The starting design is a 120-residue nanobody (VHH) that sits against a helical stretch of bacterial gas vesicle protein K, touching it with all three CDR loops. The complexes described here are computer models, and every binding outcome is a prediction drawn from them rather than a measurement.

Target sequence: MKSSPESLYLLDLGVLLKEIALRAKTEALGASEDDRGFALGRLTAMHEVISLMQQQAYAFGLEVKDIGLDGISPERDLV

Starting binder sequence: QVQLVESGGGVVQPGRSLRLSCAASGFTFSTSLMGWYRQAPGKQRELVASIQPASGVANYADSVKGRFTISRDNSKNTMYLQMNSLKPEDTAVYYCAKLDYFRGGKPDYWGQGTQVTVSS

Predicted structure:
Amino acid sequence: MKSSPESLYLLDLGVLLKEIALRAKTEALGASEDDRGFALGRLTAMHEVISLMQQQAYAFGLEVKDIGLDGISPERDLV
Amino acid sequence: QVQLVESGGGVVQPGRSLRLSCAASGFTFSTSLMGWYRQAPGKQRELVASIQPASGVANYADSVKGRFTISRDNSKNTMYLQMNSLKPEDTAVYYCAKLDYFRGGKPDYWGQGTQVTVSS
Repeated sequence: MKSSPESLYLLDLGVLLKEIALRAKTEALGASEDDRGFALGRLTAMHEVISLMQQQAYAFGLEVKDIGLDGISPERDLV
Repeated sequence: QVQLVESGGGVVQPGRSLRLSCAASGFTFSTSLMGWYRQAPGKQRELVASIQPASGVANYADSVKGRFTISRDNSKNTMYLQMNSLKPEDTAVYYCAKLDYFRGGKPDYWGQGTQVTVSS
């Protein structure tokens, strides 16, 4: 038995959320003064979501690659 | 710059097959939800199939289930649509699309399209 639908779902969800988080960082870097508060709020929310997912993966004995969240560090990439 | 270039369209008789390709560049293909849309003359663009970035799990419009197969090769930044048992009602311009997860999976970017014509 290789992969369950739940495992495949989680893998793609993680990959998609990583894309969304990195876009939020890019947009925060390019935000005008008027948009800065919104852009930073969105980036902070993505930081919290990705950090939670990675922490939960470790707690369940998974590696972050198993949930598509390898190659991203909230403390490095989402600040 | 995001670029999506479709190829493989043509004129075929009913019951025949075609394989479409979409070459992608300017974004991270391996993390993107991708899809094929089509637009027949006088009609709105409709989703034909979509495919998940890592697992390759696919969705299909009811009208093409069992006849069309979407696939992707992340190492070549290419998406494909195998179209078997083609019918005249499949005649349309087929578009490669990159989908936006924020907005319910609606397309952000489109290719220029490739014409598929199925006629006797």

Residues are numbered sequentially along each chain, not by an antibody scheme. In CDR1, Thr31 rests on target Val15 and hydrogen-bonds to Glu19. In CDR2, Gln52, Pro53, Ala54 and Ser55 gather around target Asp12 and its hydrophobic neighbours Leu8, Leu11, Val15 and Leu16. In CDR3, Asp100 forms a salt bridge with target Arg23, while Tyr101 and Phe102 together cover target Leu16, Ile20 and Arg23. Each trial modifies the best design so far, the incumbent, and is judged against it.

If Phe102→Trp is engineered into this binder, the target is predicted to find it an essentially unchanged partner. The larger ring keeps the CDR3 contacts with target Ile20 and Arg23 and extends to Glu27 and Arg42. Covering more surface brings no evident gain, and Phe102 stays.

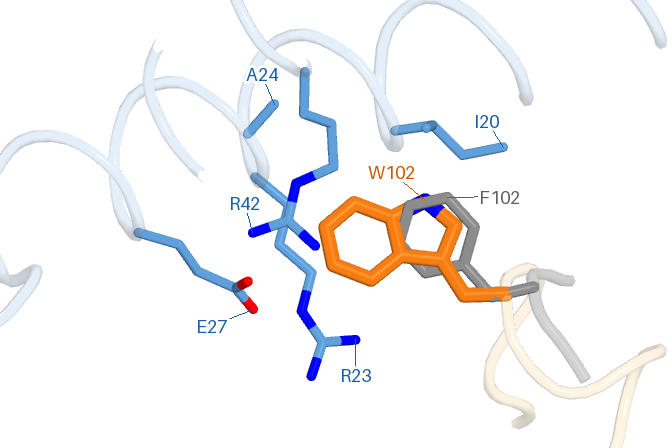
Phe102→Trp beside target Ile20, Arg23, Glu27 and Arg42, with the old side chain in gray, the new one in orange and target residues in blue. Here and below, any dashes link polar atoms that lie close in one sampled model; the text goes by what most predictions agree on, which may be fewer bonds.

With Asp100→Ser and Asp108→Glu in place, the modelled target is engaged better than by the incumbent. Both CDR3 positions face target Arg23. Ser100 replaces a salt bridge with a hydrogen bond, while Glu108 forms a salt bridge where aspartate had only grazed the arginine, plausibly because glutamate reaches farther. Binder Phe102 also gains contact with target Glu27 and Arg42. Neither swap can be credited alone, and both are carried forward.

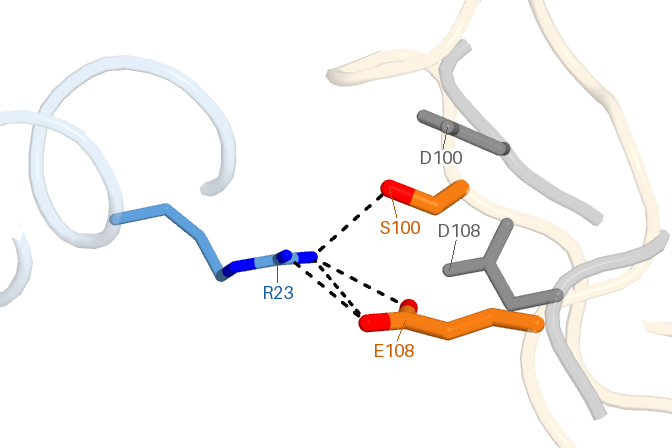
Asp100→Ser and Asp108→Glu around target Arg23.

Ala54→Lys yields a binder predicted to grip the target far less firmly than the incumbent does. This CDR2 residue still touches target Leu11, keeps its backbone hydrogen bond to Asp12 and even adds contact with Val15, so the contacts do not explain the loss. A long, charged side chain may be costly beside this hydrophobic patch. Alanine is retained.

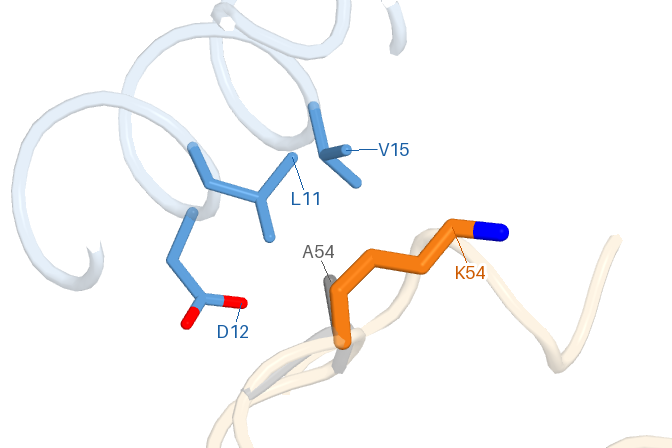
Ala54→Lys with target Leu11, Asp12 and Val15.

If Leu33→Tyr and Tyr101→Phe are introduced together, the target is expected to find the binder much the same partner. Position 33 in CDR1 only brushes target Leu16 with either side chain, and the ring at position 101 lies against that leucine with or without its hydroxyl. The interface changes little, and neither swap is kept.

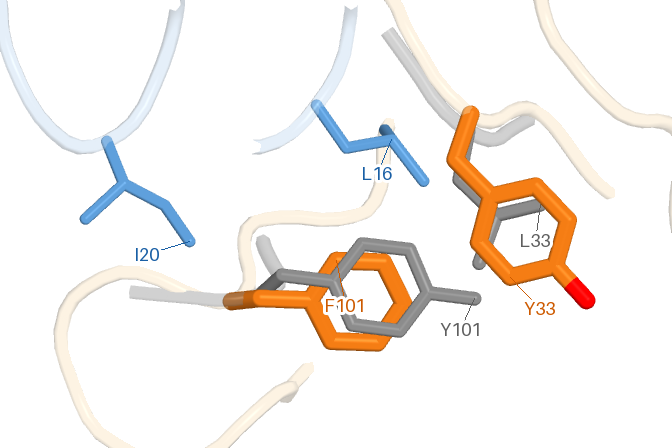
Leu33→Tyr and Tyr101→Phe near target Leu16 and Ile20.

With Tyr101→Arg in place, predicted engagement is far worse than with the incumbent. Tyrosine lies against target Leu16, whereas the arginine variant cannot be placed reliably on the target. Since phenylalanine is tolerated in the preceding trial, the likely problem is the exchange of an aromatic ring for a flexible cation on a nonpolar surface. Tyr101 remains.

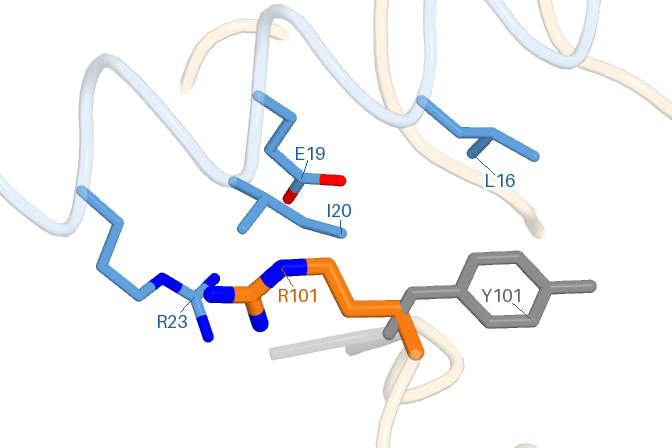
Tyr101→Arg with target Leu16, Glu19, Ile20 and Arg23.

Pro53→Ala yields a binder whose computed grip is much weaker than the incumbent's. Proline nestles against target Asp12, Val15 and Leu16, but alanine offers only a backbone hydrogen bond to Asp12, and the binder shifts. Its Gln52 leaves target Asp12, and its Lys98 loses a salt bridge with target Glu19. Binder Val57 now meets target Leu8, and Lys98 escapes the like charge of target Arg23, but these changes evidently do not compensate. Proline, which probably supplies both packing and loop shape, is kept.

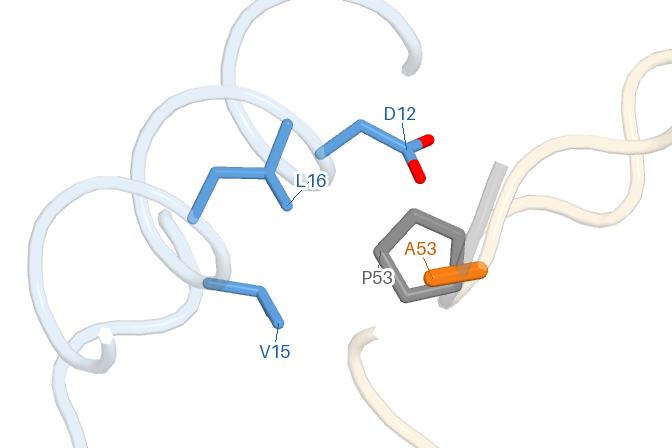
Pro53→Ala beside target Asp12, Val15 and Leu16.

If Gln52→Leu and Phe102→Trp are built in, the target is predicted to find the binder a looser partner. Leu52 still touches target Asp12, and Trp102 covers the same target residues as phenylalanine, so the contacts give no clear cause. Tryptophan was neutral alone in the starting design, which casts suspicion on placing nonpolar leucine beside a carboxylate, although this trial does not isolate it. Both swaps are dropped.

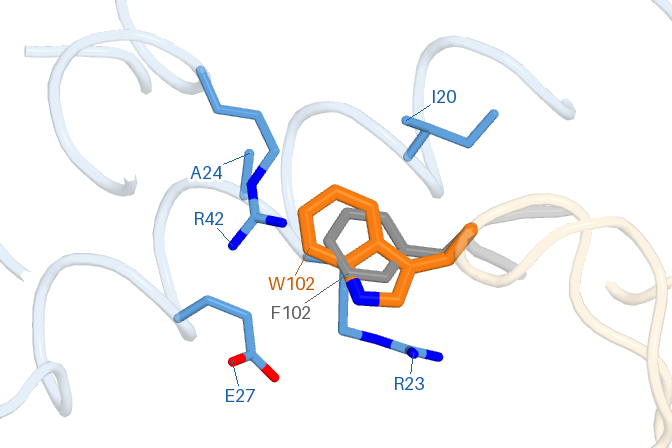
Phe102→Trp among target Ile20, Arg23, Ala24, Glu27 and Arg42.

With Ser55→Gly in place, the target is expected to be engaged far less well than by the incumbent. Serine touches target Leu8 and hydrogen-bonds to Asp12 through both backbone and side chain, whereas the glycine variant settles into no dependable arrangement. Removing the side chain sacrifices the hydroxyl and may also make CDR2 too flexible to present its backbone. Ser55 stays.

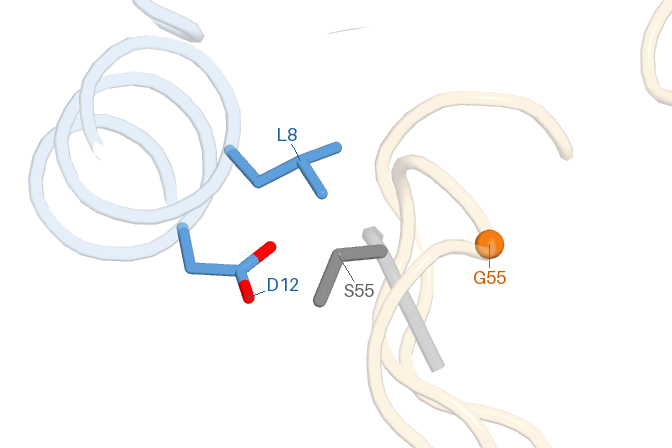
Ser55→Gly with target Leu8 and Asp12.

Ser100→Trp yields a binder modelled to grip about as firmly as the incumbent. The hydrogen bond to target Arg23 gives way to packing against Glu19, Ile20 and Arg23, while binder Phe102 loses its contacts with target Ile20, Arg23 and Glu27. One aromatic residue appears to take over from another without net benefit, and serine is retained.

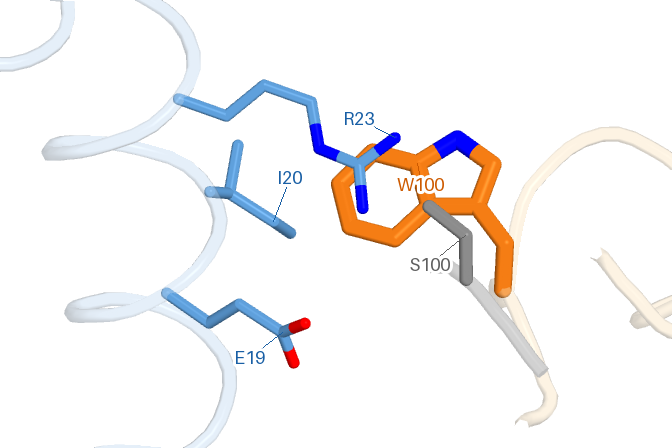
Ser100→Trp beside target Glu19, Ile20 and Arg23.

If Ala54→Pro is engineered in, the target is predicted to find a far looser partner. Alanine touches target Leu11 and makes a backbone hydrogen bond to Asp12, but no trustworthy complex emerges with proline. Proline lacks an amide hydrogen and restricts backbone geometry, and either property could disrupt that bond. The swap is discarded.

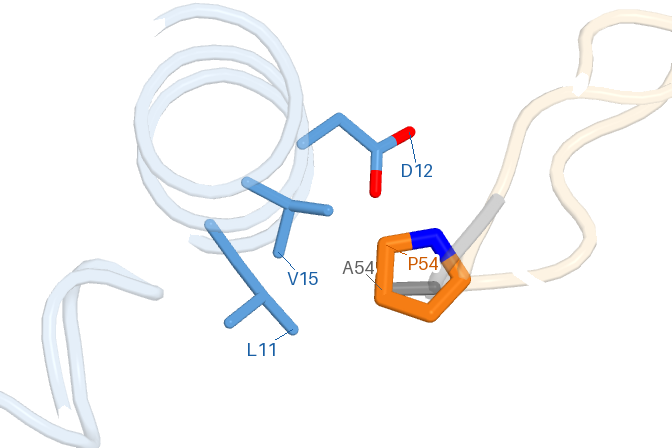
Ala54→Pro near target Leu11, Asp12 and Val15.

With Pro53→Gln in place, computed engagement falls far below the incumbent's. Where proline fits against target Asp12, Val15 and Leu16, glutamine leaves the binder's position uncertain. Both a small nonpolar replacement and a longer polar one thus fare badly, supporting the inference that the compact, rigid ring itself matters. The incumbent stands.

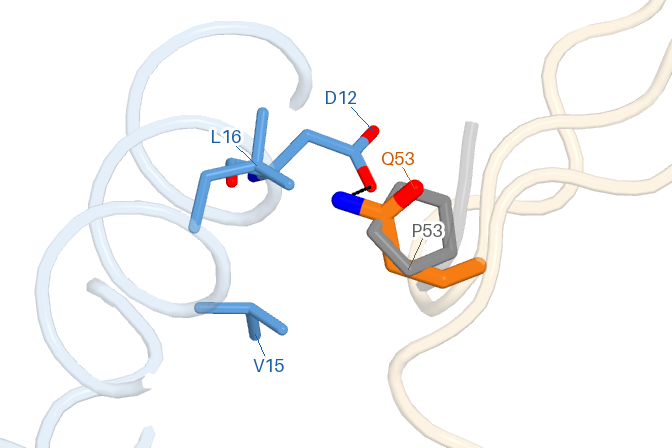
Pro53→Gln with target Asp12, Val15 and Leu16.

Thr31→Leu yields a binder predicted to grip the target more firmly than the incumbent. In the incumbent, this CDR1 threonine contacts only target Val15, whereas leucine also lies against Lys18 and Glu19. Those charged residues have hydrocarbon stems, which probably join the valine in offering a surface suited to a longer nonpolar side chain. Leu31 is carried forward.

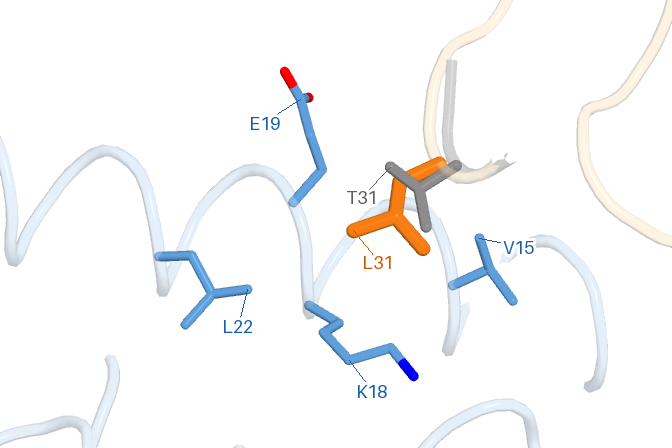
Thr31→Leu among target Val15, Lys18, Glu19 and Leu22.

If Gln52→Gly is introduced, the target is expected to find the binder a looser partner. Glutamine rests against target Asp12, which glycine scarcely reaches, and a new contact between binder Val57 and target Leu8 does not make up the difference. Together with the earlier Gln52→Leu trial, this suggests that the position needs both reach and polarity. Gln52 is kept.

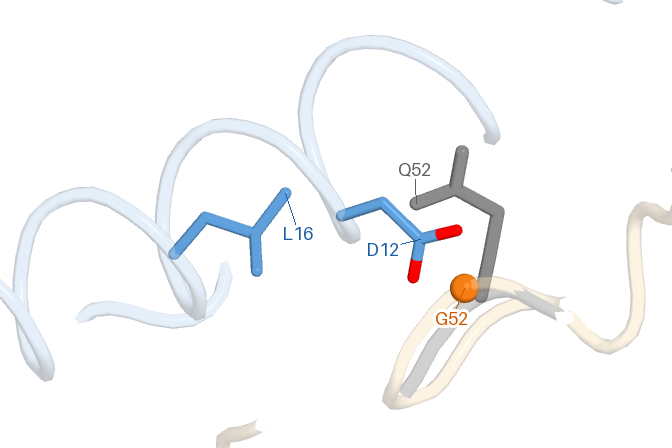
Gln52→Gly near target Asp12 and Leu16.

With Arg103→Ser in place, the modelled target is engaged better than by the incumbent. Neither residue at this CDR3 position makes a persistent contact with the target, so direct contacts cannot explain the gain. Elsewhere, binder Ser32 acquires a hydrogen bond to target Glu19, which may reflect an indirect adjustment of the loops. Ser103 joins the incumbent.

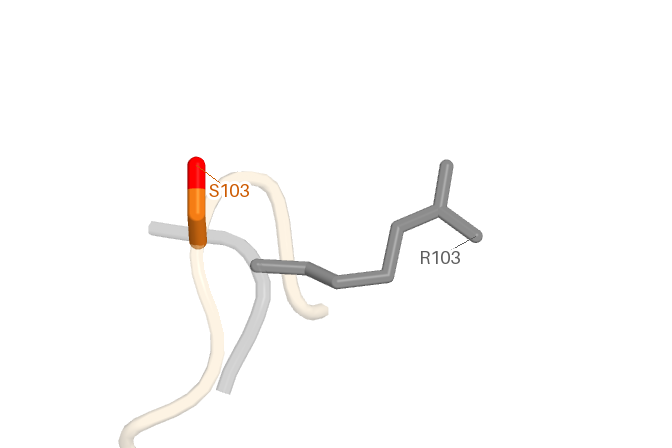
Arg103→Ser, with no target residue near enough to be drawn.

Gln52→Arg with Ser55→His yields a binder predicted to grip far less firmly than the incumbent. Both original residues contact target Asp12, and serine also touches Leu8, but the variant has no reliable placement. Although arginine might seem a natural partner for aspartate, two bulkier side chains may crowd this turn. Their effects cannot be separated, and neither is kept.

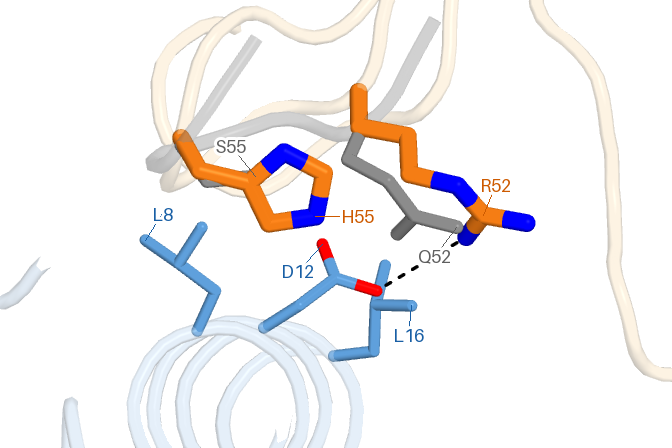
Gln52→Arg and Ser55→His with target Leu8, Asp12 and Leu16.

If Leu31→Phe and Pro53→Asp are built in together, the target is predicted to find a much looser partner. In the incumbent, Leu31 covers target Val15 and Glu19, and Pro53 covers target Asp12, Val15 and Leu16. The variant adopts no convincing position. Losing proline and bringing a negative charge near Asp12 is a plausible cause, given the other swaps at position 53, but the contribution of Phe31 is unknown. Both are set aside.

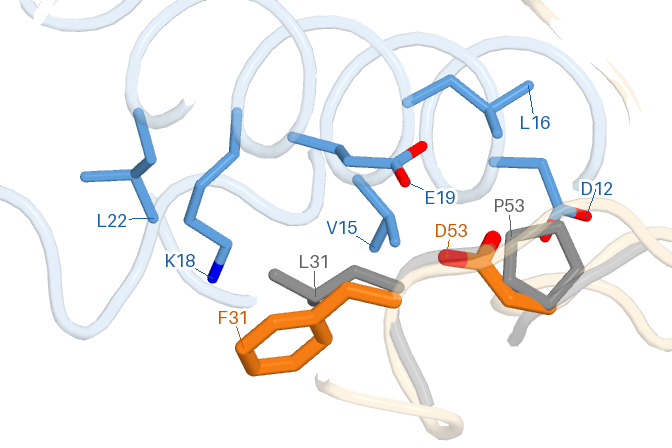
Leu31→Phe and Pro53→Asp, laid onto the earlier design's pose, with target Asp12, Val15, Leu16, Lys18, Glu19 and Leu22.

With Ser55→Ala and Tyr101→Phe in place, computed engagement is worse than with the incumbent. Each swap removes a hydroxyl. Ala55 keeps its contact with target Leu8 and its backbone bond to Asp12 but loses the side-chain bond. Tyr101, which in this incumbent covers target Leu16, Glu19 and Ile20 and hydrogen-bonds to Glu19, becomes a ring touching only Ile20. Binder Ser32 also loses its bond to target Glu19, while binder Phe102 gains contact with target Arg23, Glu27 and Arg42. The lost hydrogen bonds probably outweigh that packing, though neither swap is isolated, and the incumbent stands.

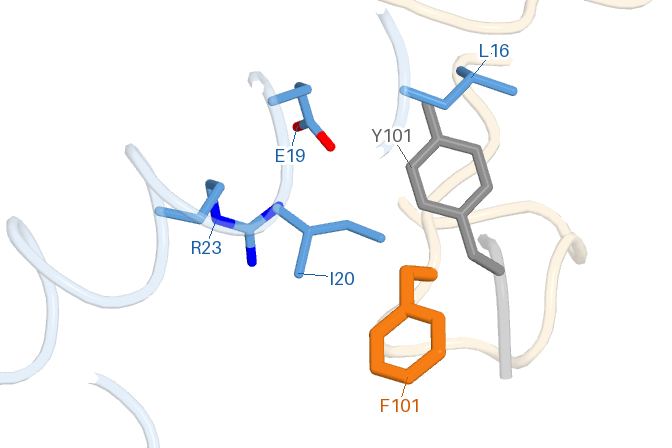
Tyr101→Phe beside target Leu16, Glu19, Ile20 and Arg23.

The best design overall carries Thr31→Leu, Asp100→Ser, Arg103→Ser and Asp108→Glu. It is predicted to bind far better than the starting design, with moderate confidence in the modelled interface.

Final binder sequence: QVQLVESGGGVVQPGRSLRLSCAASGFTFSLSLMGWYRQAPGKQRELVASIQPASGVANYADSVKGRFTISRDNSKNTMYLQMNSLKPEDTAVYYCAKLSYFSGGKPEYWGQGTQVTVSS

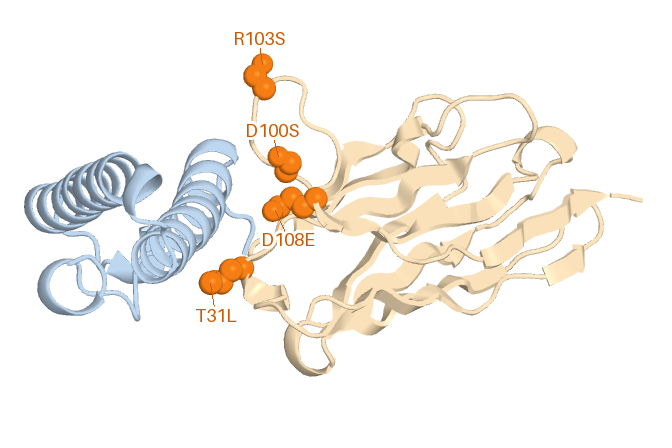
The whole final complex, with the target in pale blue, the binder in pale orange and the side chains that differ from the start as orange spheres.

The predictions favour a binder that preserves the CDR2 turn around target Asp12 and its hydrophobic neighbours, with polar Gln52, rigid Pro53, small Ala54 with its backbone free to hydrogen-bond, and hydroxyl-bearing Ser55. Farther along the helix, they favour nonpolar Leu31 on target Val15 and an aromatic residue at binder position 101 over target Leu16 and Ile20. In the best model, target Glu19 is held by hydrogen bonds from binder Ser32 and Tyr101 and a salt bridge from binder Lys98, while target Arg23 pairs with binder Glu108, introduced alongside Ser100. Serine is also preferred to arginine at binder position 103, apparently indirectly. The changes to avoid are replacing Pro53, putting glycine, bulky positive residues or another proline into the CDR2 turn, placing arginine at position 101, and removing the hydroxyls of Ser55 and Tyr101 together. Tryptophan at position 100 or 102 can reach more of the target but brings no predicted gain.